# Design review: a minibinder against a bacterial serine protease

The target was a bacterial serine protease.

Target sequence: MEEVDTAVRQEELVFHTLGSQKSSIDENQITSESWIEHEDDLTFETVCGIDQRQKVLATKQMPYMAICKLYMQAPNGLNYVGSGWLTAPDRLYTAGHCVYNQGSGGWKSRIIVVPGKSGLSEPYGRYEAVEVMAVRAWIDSASTRYDMGAIKLNKPVVHGQFITPAVEDPNVAEVCGYPADRDNGIFQYRMSDNLIKNEGRFYYQADTFGGQSGSPLLRNRSTAVGIHNYGGCPNKSSDLYQEFIDGVAHW

Starting binder sequence: RSLTLDPSLSAAQKTQALRDNGFIERDDYNQLMGLVADADAASKAEGAEELADIDDIIEELIAYQSR

Modelled complex:
Amino acid sequence: MEEVDTAVRQEELVFHTLGSQKSSIDENQITSESWIEHEDDLTFETVCGIDQRQKVLATKQMPYMAICKLYMQAPNGLNYVGSGWLTAPDRLYTAGHCVYNQGSGGWKSRIIVVPGKSGLSEPYGRYEAVEVMAVRAWIDSASTRYDMGAIKLNKPVVHGQFITPAVEDPNVAEVCGYPADRDNGIFQYRMSDNLIKNEGRFYYQADTFGGQSGSPLLRNRSTAVGIHNYGGCPNKSSDLYQEFIDGVAHW
Amino acid sequence: RSLTLDPSLSAAQKTQALRDNGFIERDDYNQLMGLVADADAASKAEGAEELADIDDIIEELIAYQSR
């Protein structure tokens, strides 16, 4: 007797192994992409205010050495950029749309991860994604709450440092990542702001730009509580949940 | 453009030279000067490592502006 399939849980983690044949990524041919959830989040007269992002120069210090530039190629052949952050020496969190996007052909075909990149300097080298993960609800229905993902690297990052993920609700966080609108996206920029939480998401006015998808919401220099995934006014991130944290940790 | 700094300059002097030659603006200048102050306040071994990291930052800023 055939069983009726139960509904797939929204929070289920879906893992995907990348193929071993990889095309090079032309870092000079990056497709510009801004992830904005609602058109109203982009206004001619915004309350997000003056851009107060600060360039981060000292990326050989925590937390910034654990924050990564991502170079990605989609199955449609287009190249993208993003951000992420190490949660273990060979694991990092990023936005779901950094690893999986239906509009570009599904799972990315290649991802290069560069921890602590600062301008032309890459003090910790480059790493390849060998396996990726996204949340079921993101894959199946593009649920913006679950626009969350993770990457397993081909080898541990040499410095071995990482930012601890936590399920917490702080009133303030620092967003730090690689915005494509500044310095061709090759420098980290940080900004702190007050957070409002609603229905598993954080909202803030800190300025962000395309390329910052996957940036951590830093509660302090050792702990992150969310994954930035949508820009505009307000900016938005997904809160972490324990199954996500445990799934990446036991990967 | 290019900038070659006298290697005998202190990190503070190198930072000022970057500002004076337009390689950095106020926010980057202030951040670098803060890093120099932190290195001066650190233990001898830790401060020396921090100063070496500052030299690497300065060289990167020059290289980026020189390409």

All structures and effects on binding described here came from computational prediction, and none was measured.

## Step 1: E60N

The edit E60N, in the binder's third helix, was predicted to strengthen binding. Glu60 had rested against the target loop from Ser118 to Ser121, hydrogen bonding to the backbone of Leu120 and Ser121. Asn60 gave up some packing but kept those bonds and added the backbone of Ser118 as a partner. An amide can both donate and accept hydrogen bonds, which may suit exposed backbone better than a carboxylate that only accepts them. This design became the parent sequence, the basis for further edits.

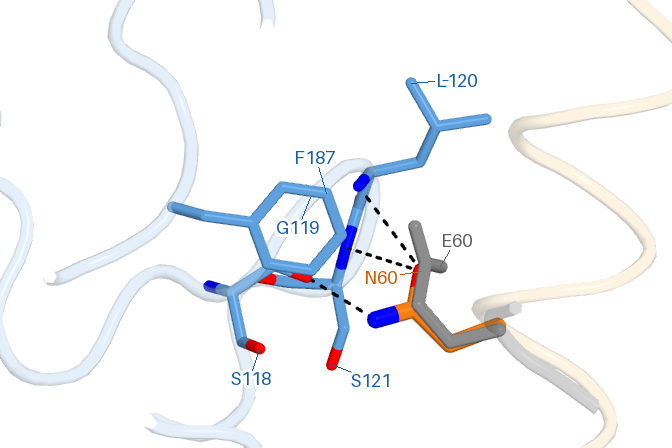
E60N beside target Ser118 to Ser121 and Phe187, with the old side chain in gray, the new one in orange and target residues in blue. Each close-up shows one of several predicted models, with close polar atoms joined by dashes; the text goes by what most predictions agree on, which may be fewer bonds.

## Step 2: Q31E, A45E and A63E

Combining Q31E in the second helix with A45E and A63E in the third was expected to hurt. Binder Gln31 had hydrogen bonded to the backbone of target Lys55 and Leu57. Glu31 stayed against Leu57 but traded those bonds for one to target Gln54. Glu45 made no lasting contact, while Glu63 packed against target Leu120, which alanine had only grazed. The lost backbone bonds were a plausible cause, though this step could not separate the edits. None was kept.

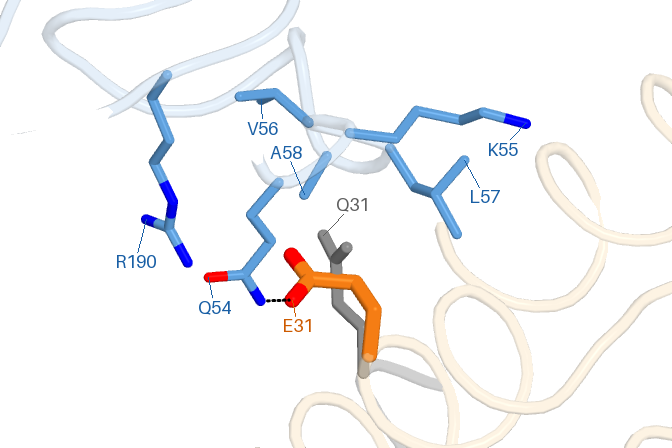
Q31E with target Gln54 to Ala58 and Arg190.

## Step 3: Q31K

With Q31K, the design was predicted to bind far worse than the parent sequence. The binder could not be placed reliably, so the lysine's contacts were unknown. Lysine cannot reproduce glutamine's paired donor and acceptor, and its positive charge may also have been unwelcome near target Lys55. Gln31 was retained.

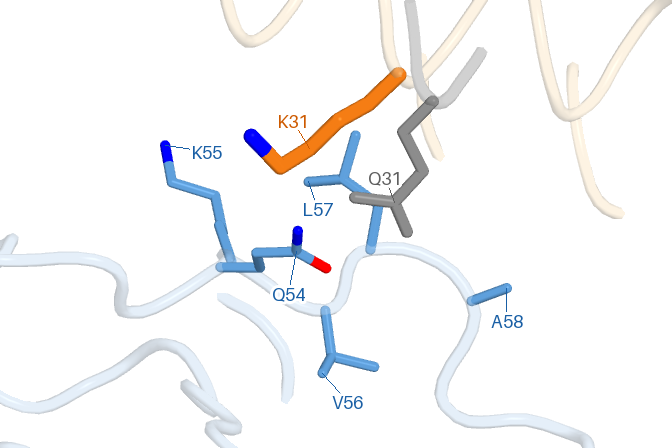
Q31K beside the target loop from Gln54 to Ala58.

## Step 4: Q31E

On its own, Q31E was predicted to weaken binding. Glu31 still lay against target Leu57, but the hydrogen bonds to the backbone of Lys55 and Leu57 were gone. Glutamate has nearly the shape of glutamine, so the result pointed to the amide, and its ability to donate a hydrogen bond, as the useful feature. It also showed that this edit could do harm without its companions from step 2. It was dropped.

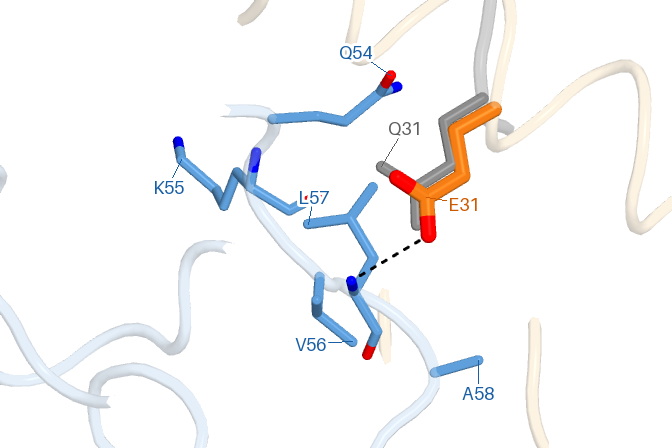
Q31E with target Lys55, Leu57 and their loop neighbors.

## Step 5: A63W

Placing tryptophan late in the third helix, A63W, was expected to hurt binding. Binder Ala63 had only brushed target Leu120, whereas Trp63 packed against it. The added contact did not explain the loss, although a large ring left partly exposed at the edge of the site may have gained little from it. The parent sequence kept its alanine.

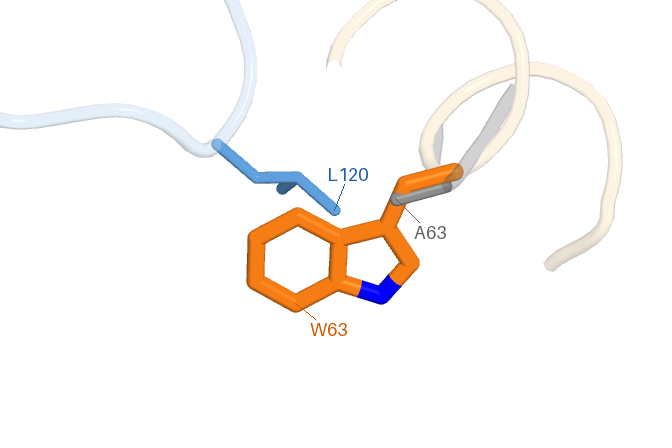
A63W next to target Leu120.

## Step 6: R67F

The edit R67F, at the binder's C-terminus, left predicted binding essentially unchanged. Both arginine and phenylalanine leaned on target Leu120. Arginine's long side chain can cover a leucine much as a ring can, and a residue at the end of a chain is often mobile, which may explain the indifference. The edit was not adopted.

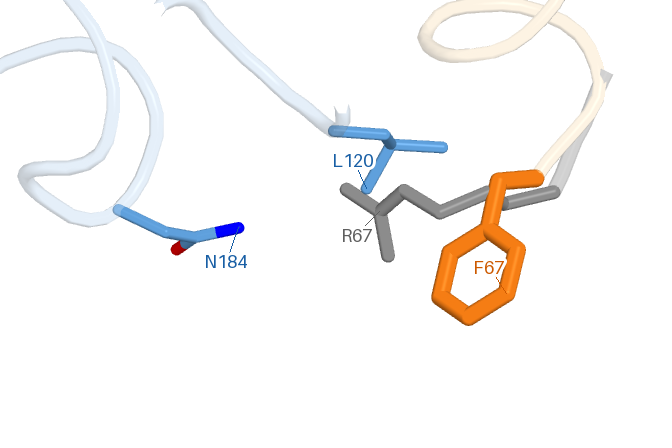
R67F with target Leu120 and Asn184.

## Step 7: D28K

Reversing a charge in the second helix with D28K was predicted to weaken binding sharply. In the parent sequence, Asp28 formed a salt bridge with target Lys55 and touched Leu57. The variant yielded no dependable bound structure. The simplest inference was that lysine replaced an attraction to Lys55 with a repulsion. Asp28 stayed.

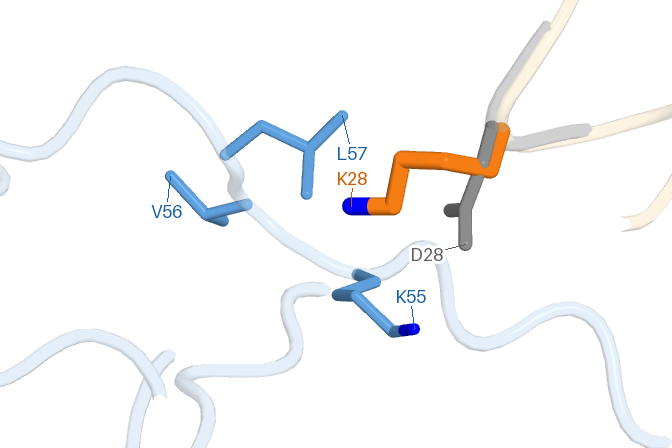
D28K overlaid on the parent sequence's pose, with target Lys55, Val56 and Leu57.

## Step 8: D28E, I57K and L61I

The design carrying D28E, I57K and L61I was predicted to bind much worse, and it was set aside. Beforehand, binder Asp28 had paired with target Lys55. In the third helix, binder Ile57 had packed against target Leu57 and Ala58, and binder Leu61 against target Leu57 and Phe187. The variant's placement was too uncertain to read new contacts. Putting a charged lysine into this hydrophobic cluster seemed the likeliest problem, but the longer acid and the differently branched isoleucine could also have contributed.

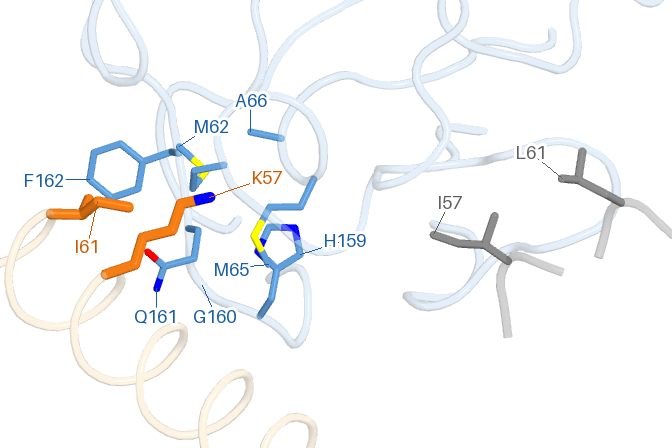
I57K and L61I overlaid on the parent sequence's pose, with target Met62, Met65, Ala66 and His159 to Phe162.

## Step 9: Q31L

A hydrophobic replacement, Q31L, was expected to hurt. Leu31 packed against target Lys55 and Leu57 but could not hydrogen bond to their backbone, and binder Asp28 lost its packing against Leu57 as well. Lysine, glutamate and leucine had now each fallen short of glutamine, consistent with a need for its neutral amide that packing alone could not meet. The parent sequence was unchanged.

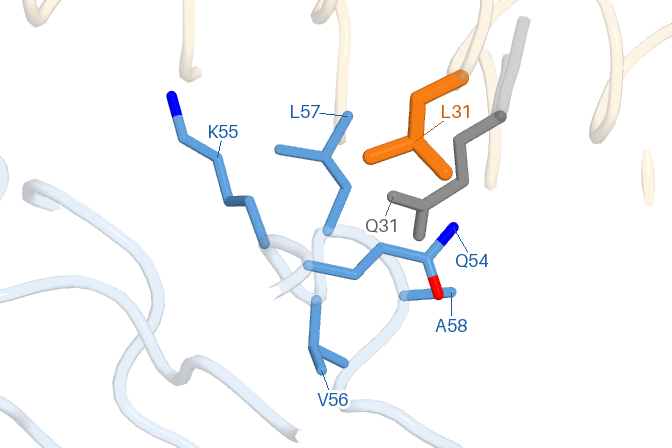
Q31L alongside target Gln54 to Ala58.

## Step 10: D28E and N60E

Together, D28E and N60E were predicted to weaken binding greatly. Glu28 preserved the salt bridge to target Lys55 and the contact with Leu57. Glu60 returned to its starting arrangement, lying along the target loop without the hydrogen bond to Ser118. Undoing step 1 probably accounted for part of the loss. Its size hinted that the longer acid at position 28 also carried a cost, although the contacts showed none. Neither edit was kept.

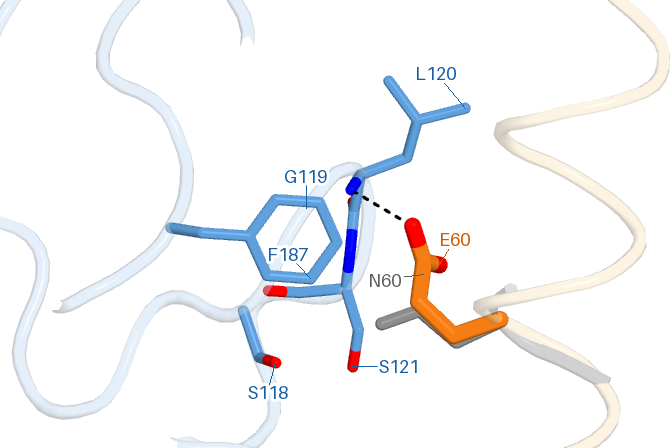
N60E with target Ser118 to Ser121 and Phe187.

## Step 11: D28E, Q31F and A63Y

The combination of D28E, Q31F and A63Y was expected to hurt severely. No trustworthy arrangement of the complex emerged. Phenylalanine lacked the amide that had tied binder Gln31 to the target backbone, tyrosine added bulk near target Leu120 where tryptophan had fared poorly, and glutamate lengthened the partner of target Lys55. Any of these could have mattered, and all were discarded.

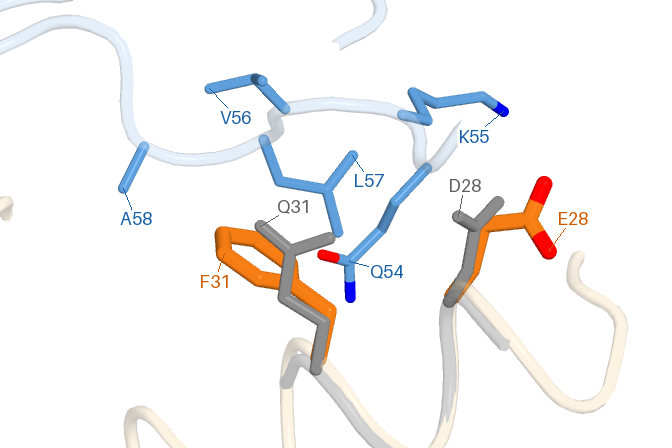
Q31F and D28E overlaid on the parent sequence's pose, with target Gln54 to Ala58.

## Step 12: N30D, E50L and L51F

With N30D in the second helix and E50L and L51F in the third, the design was predicted to bind better. None of the original residues had held a steady contact with the target. Afterward, Leu50 just grazed target Gln61, while Asp30 and Phe51 remained uninvolved. The contacts therefore offered little explanation, though an effect on the binder's own helix packing or charge distribution was possible. All three edits entered the parent sequence, with no way to credit any one.

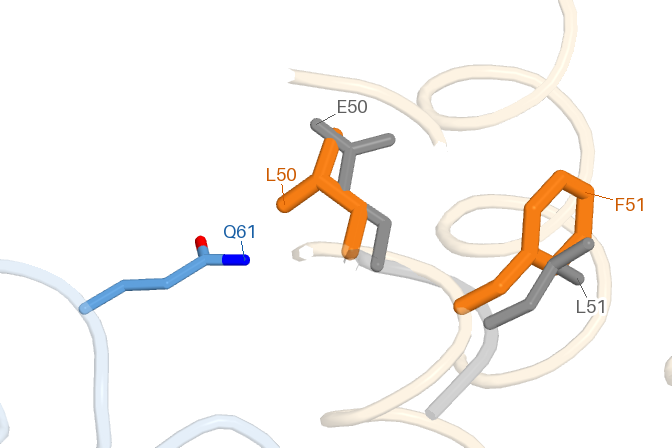
E50L and L51F with target Gln61.

## Step 13: I57K, N60V and Y64E

Editing the third helix with I57K, N60V and Y64E was predicted to weaken binding by a wide margin. In the parent sequence, Ile57 covered target Leu57 and Ala58, Asn60 bonded to the backbone of the Ser118 loop, and Tyr64 rested on target Asp183, Ile186 and Phe187. The variant could not be positioned with confidence. It put charges at two packing positions and removed the amide between them, so the damage may have been shared. It was not carried forward.

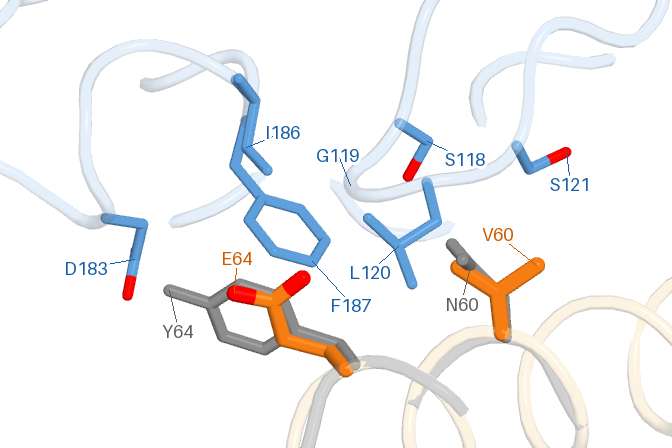
N60V and Y64E overlaid on the parent sequence's pose, with target Ser118 to Ser121, Asp183, Ile186 and Phe187.

## Step 14: D28S, N60Q and Y64M

A variant with D28S, N60Q and Y64M was predicted to bind far worse. Ser28 scarcely reached target Lys55 and Leu57 and could form no salt bridge. Gln60 bonded to the backbone of target Ser118 and Leu120 but no longer to Ser121. Met64 kept target Ile186 and Phe187 as partners while exchanging Asp183 for Leu120.

Unedited residues were affected too: binder Asp56 lost its salt bridge to target Lys60, and binder Leu61 came away from target Leu57 and Phe187. This suggested that the third helix had shifted, though no single edit could be blamed. The parent sequence stood.

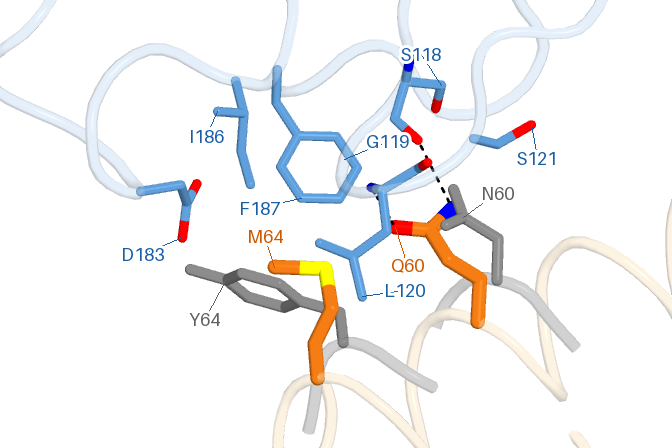
N60Q and Y64M among target Ser118 to Ser121, Asp183, Ile186 and Phe187.

## Step 15: M33Q and Q65E

The pair M33Q, in the second helix, and Q65E, in the third, was expected to help. Neither position engaged the target consistently before or after, so direct contacts did not account for the gain. A more polar, more negative binder may have suited a site that includes target Lys55 and Lys60, but that remained conjecture. Both edits joined the parent sequence.

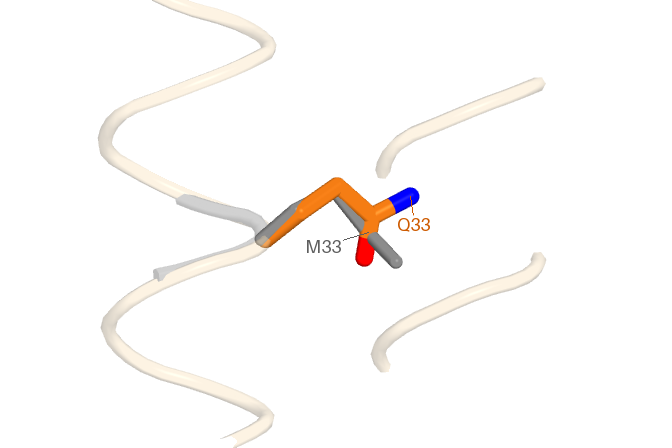
M33Q, with no target residue near enough to be drawn.

## Step 16: Q31V, L32Y and N60Q

Introducing Q31V, L32Y and N60Q was predicted to weaken binding drastically. Binder Gln31 and Asn60 had each hydrogen bonded to target backbone, and Leu32, in the second helix, had packed against target Leu57. The new complex was too uncertain to interpret. Valine removed one amide, glutamine lengthened the other, and tyrosine may have crowded Leu57, but their effects could not be separated. The edits were rejected.

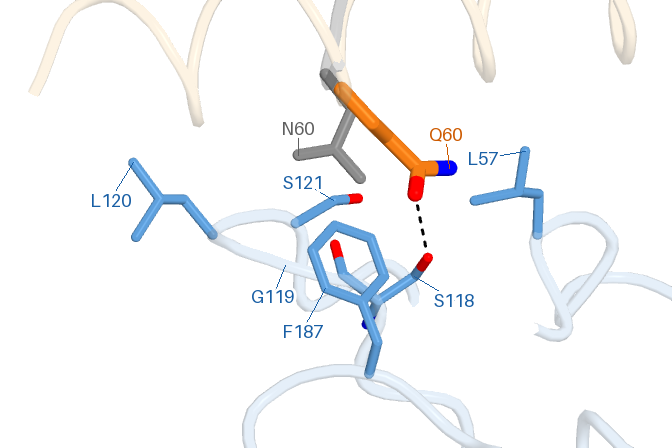
N60Q with target Leu57, Ser118 to Ser121 and Phe187.

## Step 17: Q13E and E25P

The edits Q13E, in the first helix, and E25P, in the loop after it, were expected to make little difference. Both positions lacked stable target contacts before and after, and the loop apparently tolerated proline. The parent sequence was left as it was.

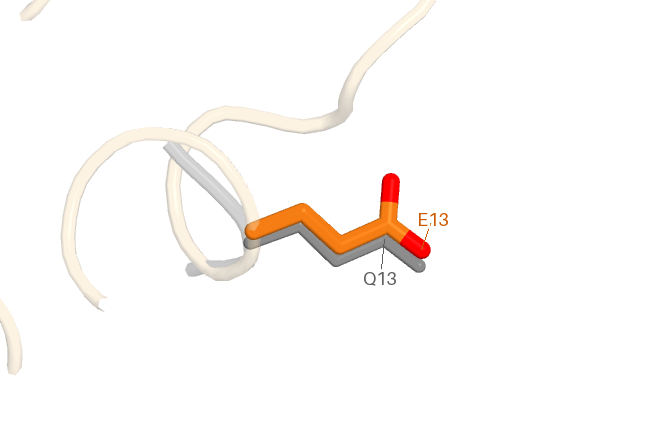
Q13E, with no target residue close enough to show.

## The final design and what the target favored

The best design came from step 15 and carried N30D, M33Q, E50L, L51F, E60N and Q65E. It was predicted to bind far better than the starting binder, and its interface was modelled with confidence.

Final binder sequence: RSLTLDPSLSAAQKTQALRDNGFIERDDYDQLQGLVADADAASKAEGAELFADIDDIIENLIAYESR

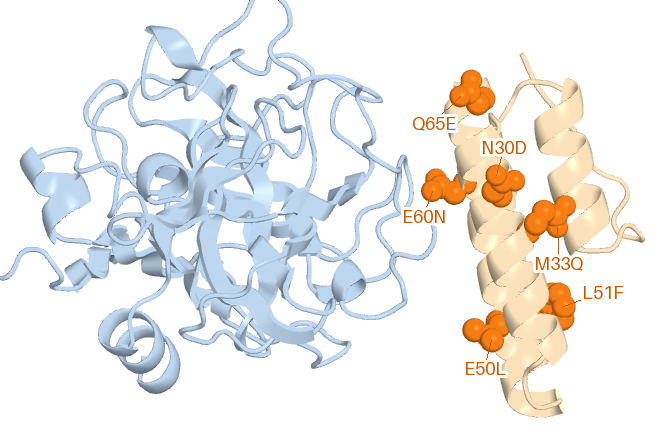
The final complex, with the target in pale blue, the binder in pale orange and side chains that differ from the start as orange spheres.

The predictions favored a hydrophobic center around target Leu57 and Ala58, supplied by binder Leu32, Leu35, Ile57 and Leu61, with Tyr64 extending the packing to target Asp183, Ile186 and Phe187. Acids flanked this center, with binder Asp28 meeting target Lys55 and binder Asp53 and Asp56 meeting target Lys60. Of these binder positions, only 28 was edited alone, and 35, 53 and 56 were never varied, so the case for the others rested on modelled contacts or combined edits.

The clearest preference was for neutral amides facing the target's loop backbone: glutamine at binder position 31 for Lys55 and Leu57, and asparagine at 60 for Ser118, Leu120 and Ser121. The predictions disfavored replacing either amide, putting lysine at 28 or tryptophan at 63, and combinations that placed charge at 57 or 64. Extra packing on target Leu120 brought no predicted benefit. Overall, they favored keeping these amides, acids and hydrophobic residues intact while varying positions outside the main contacts, where some grouped edits improved predicted binding.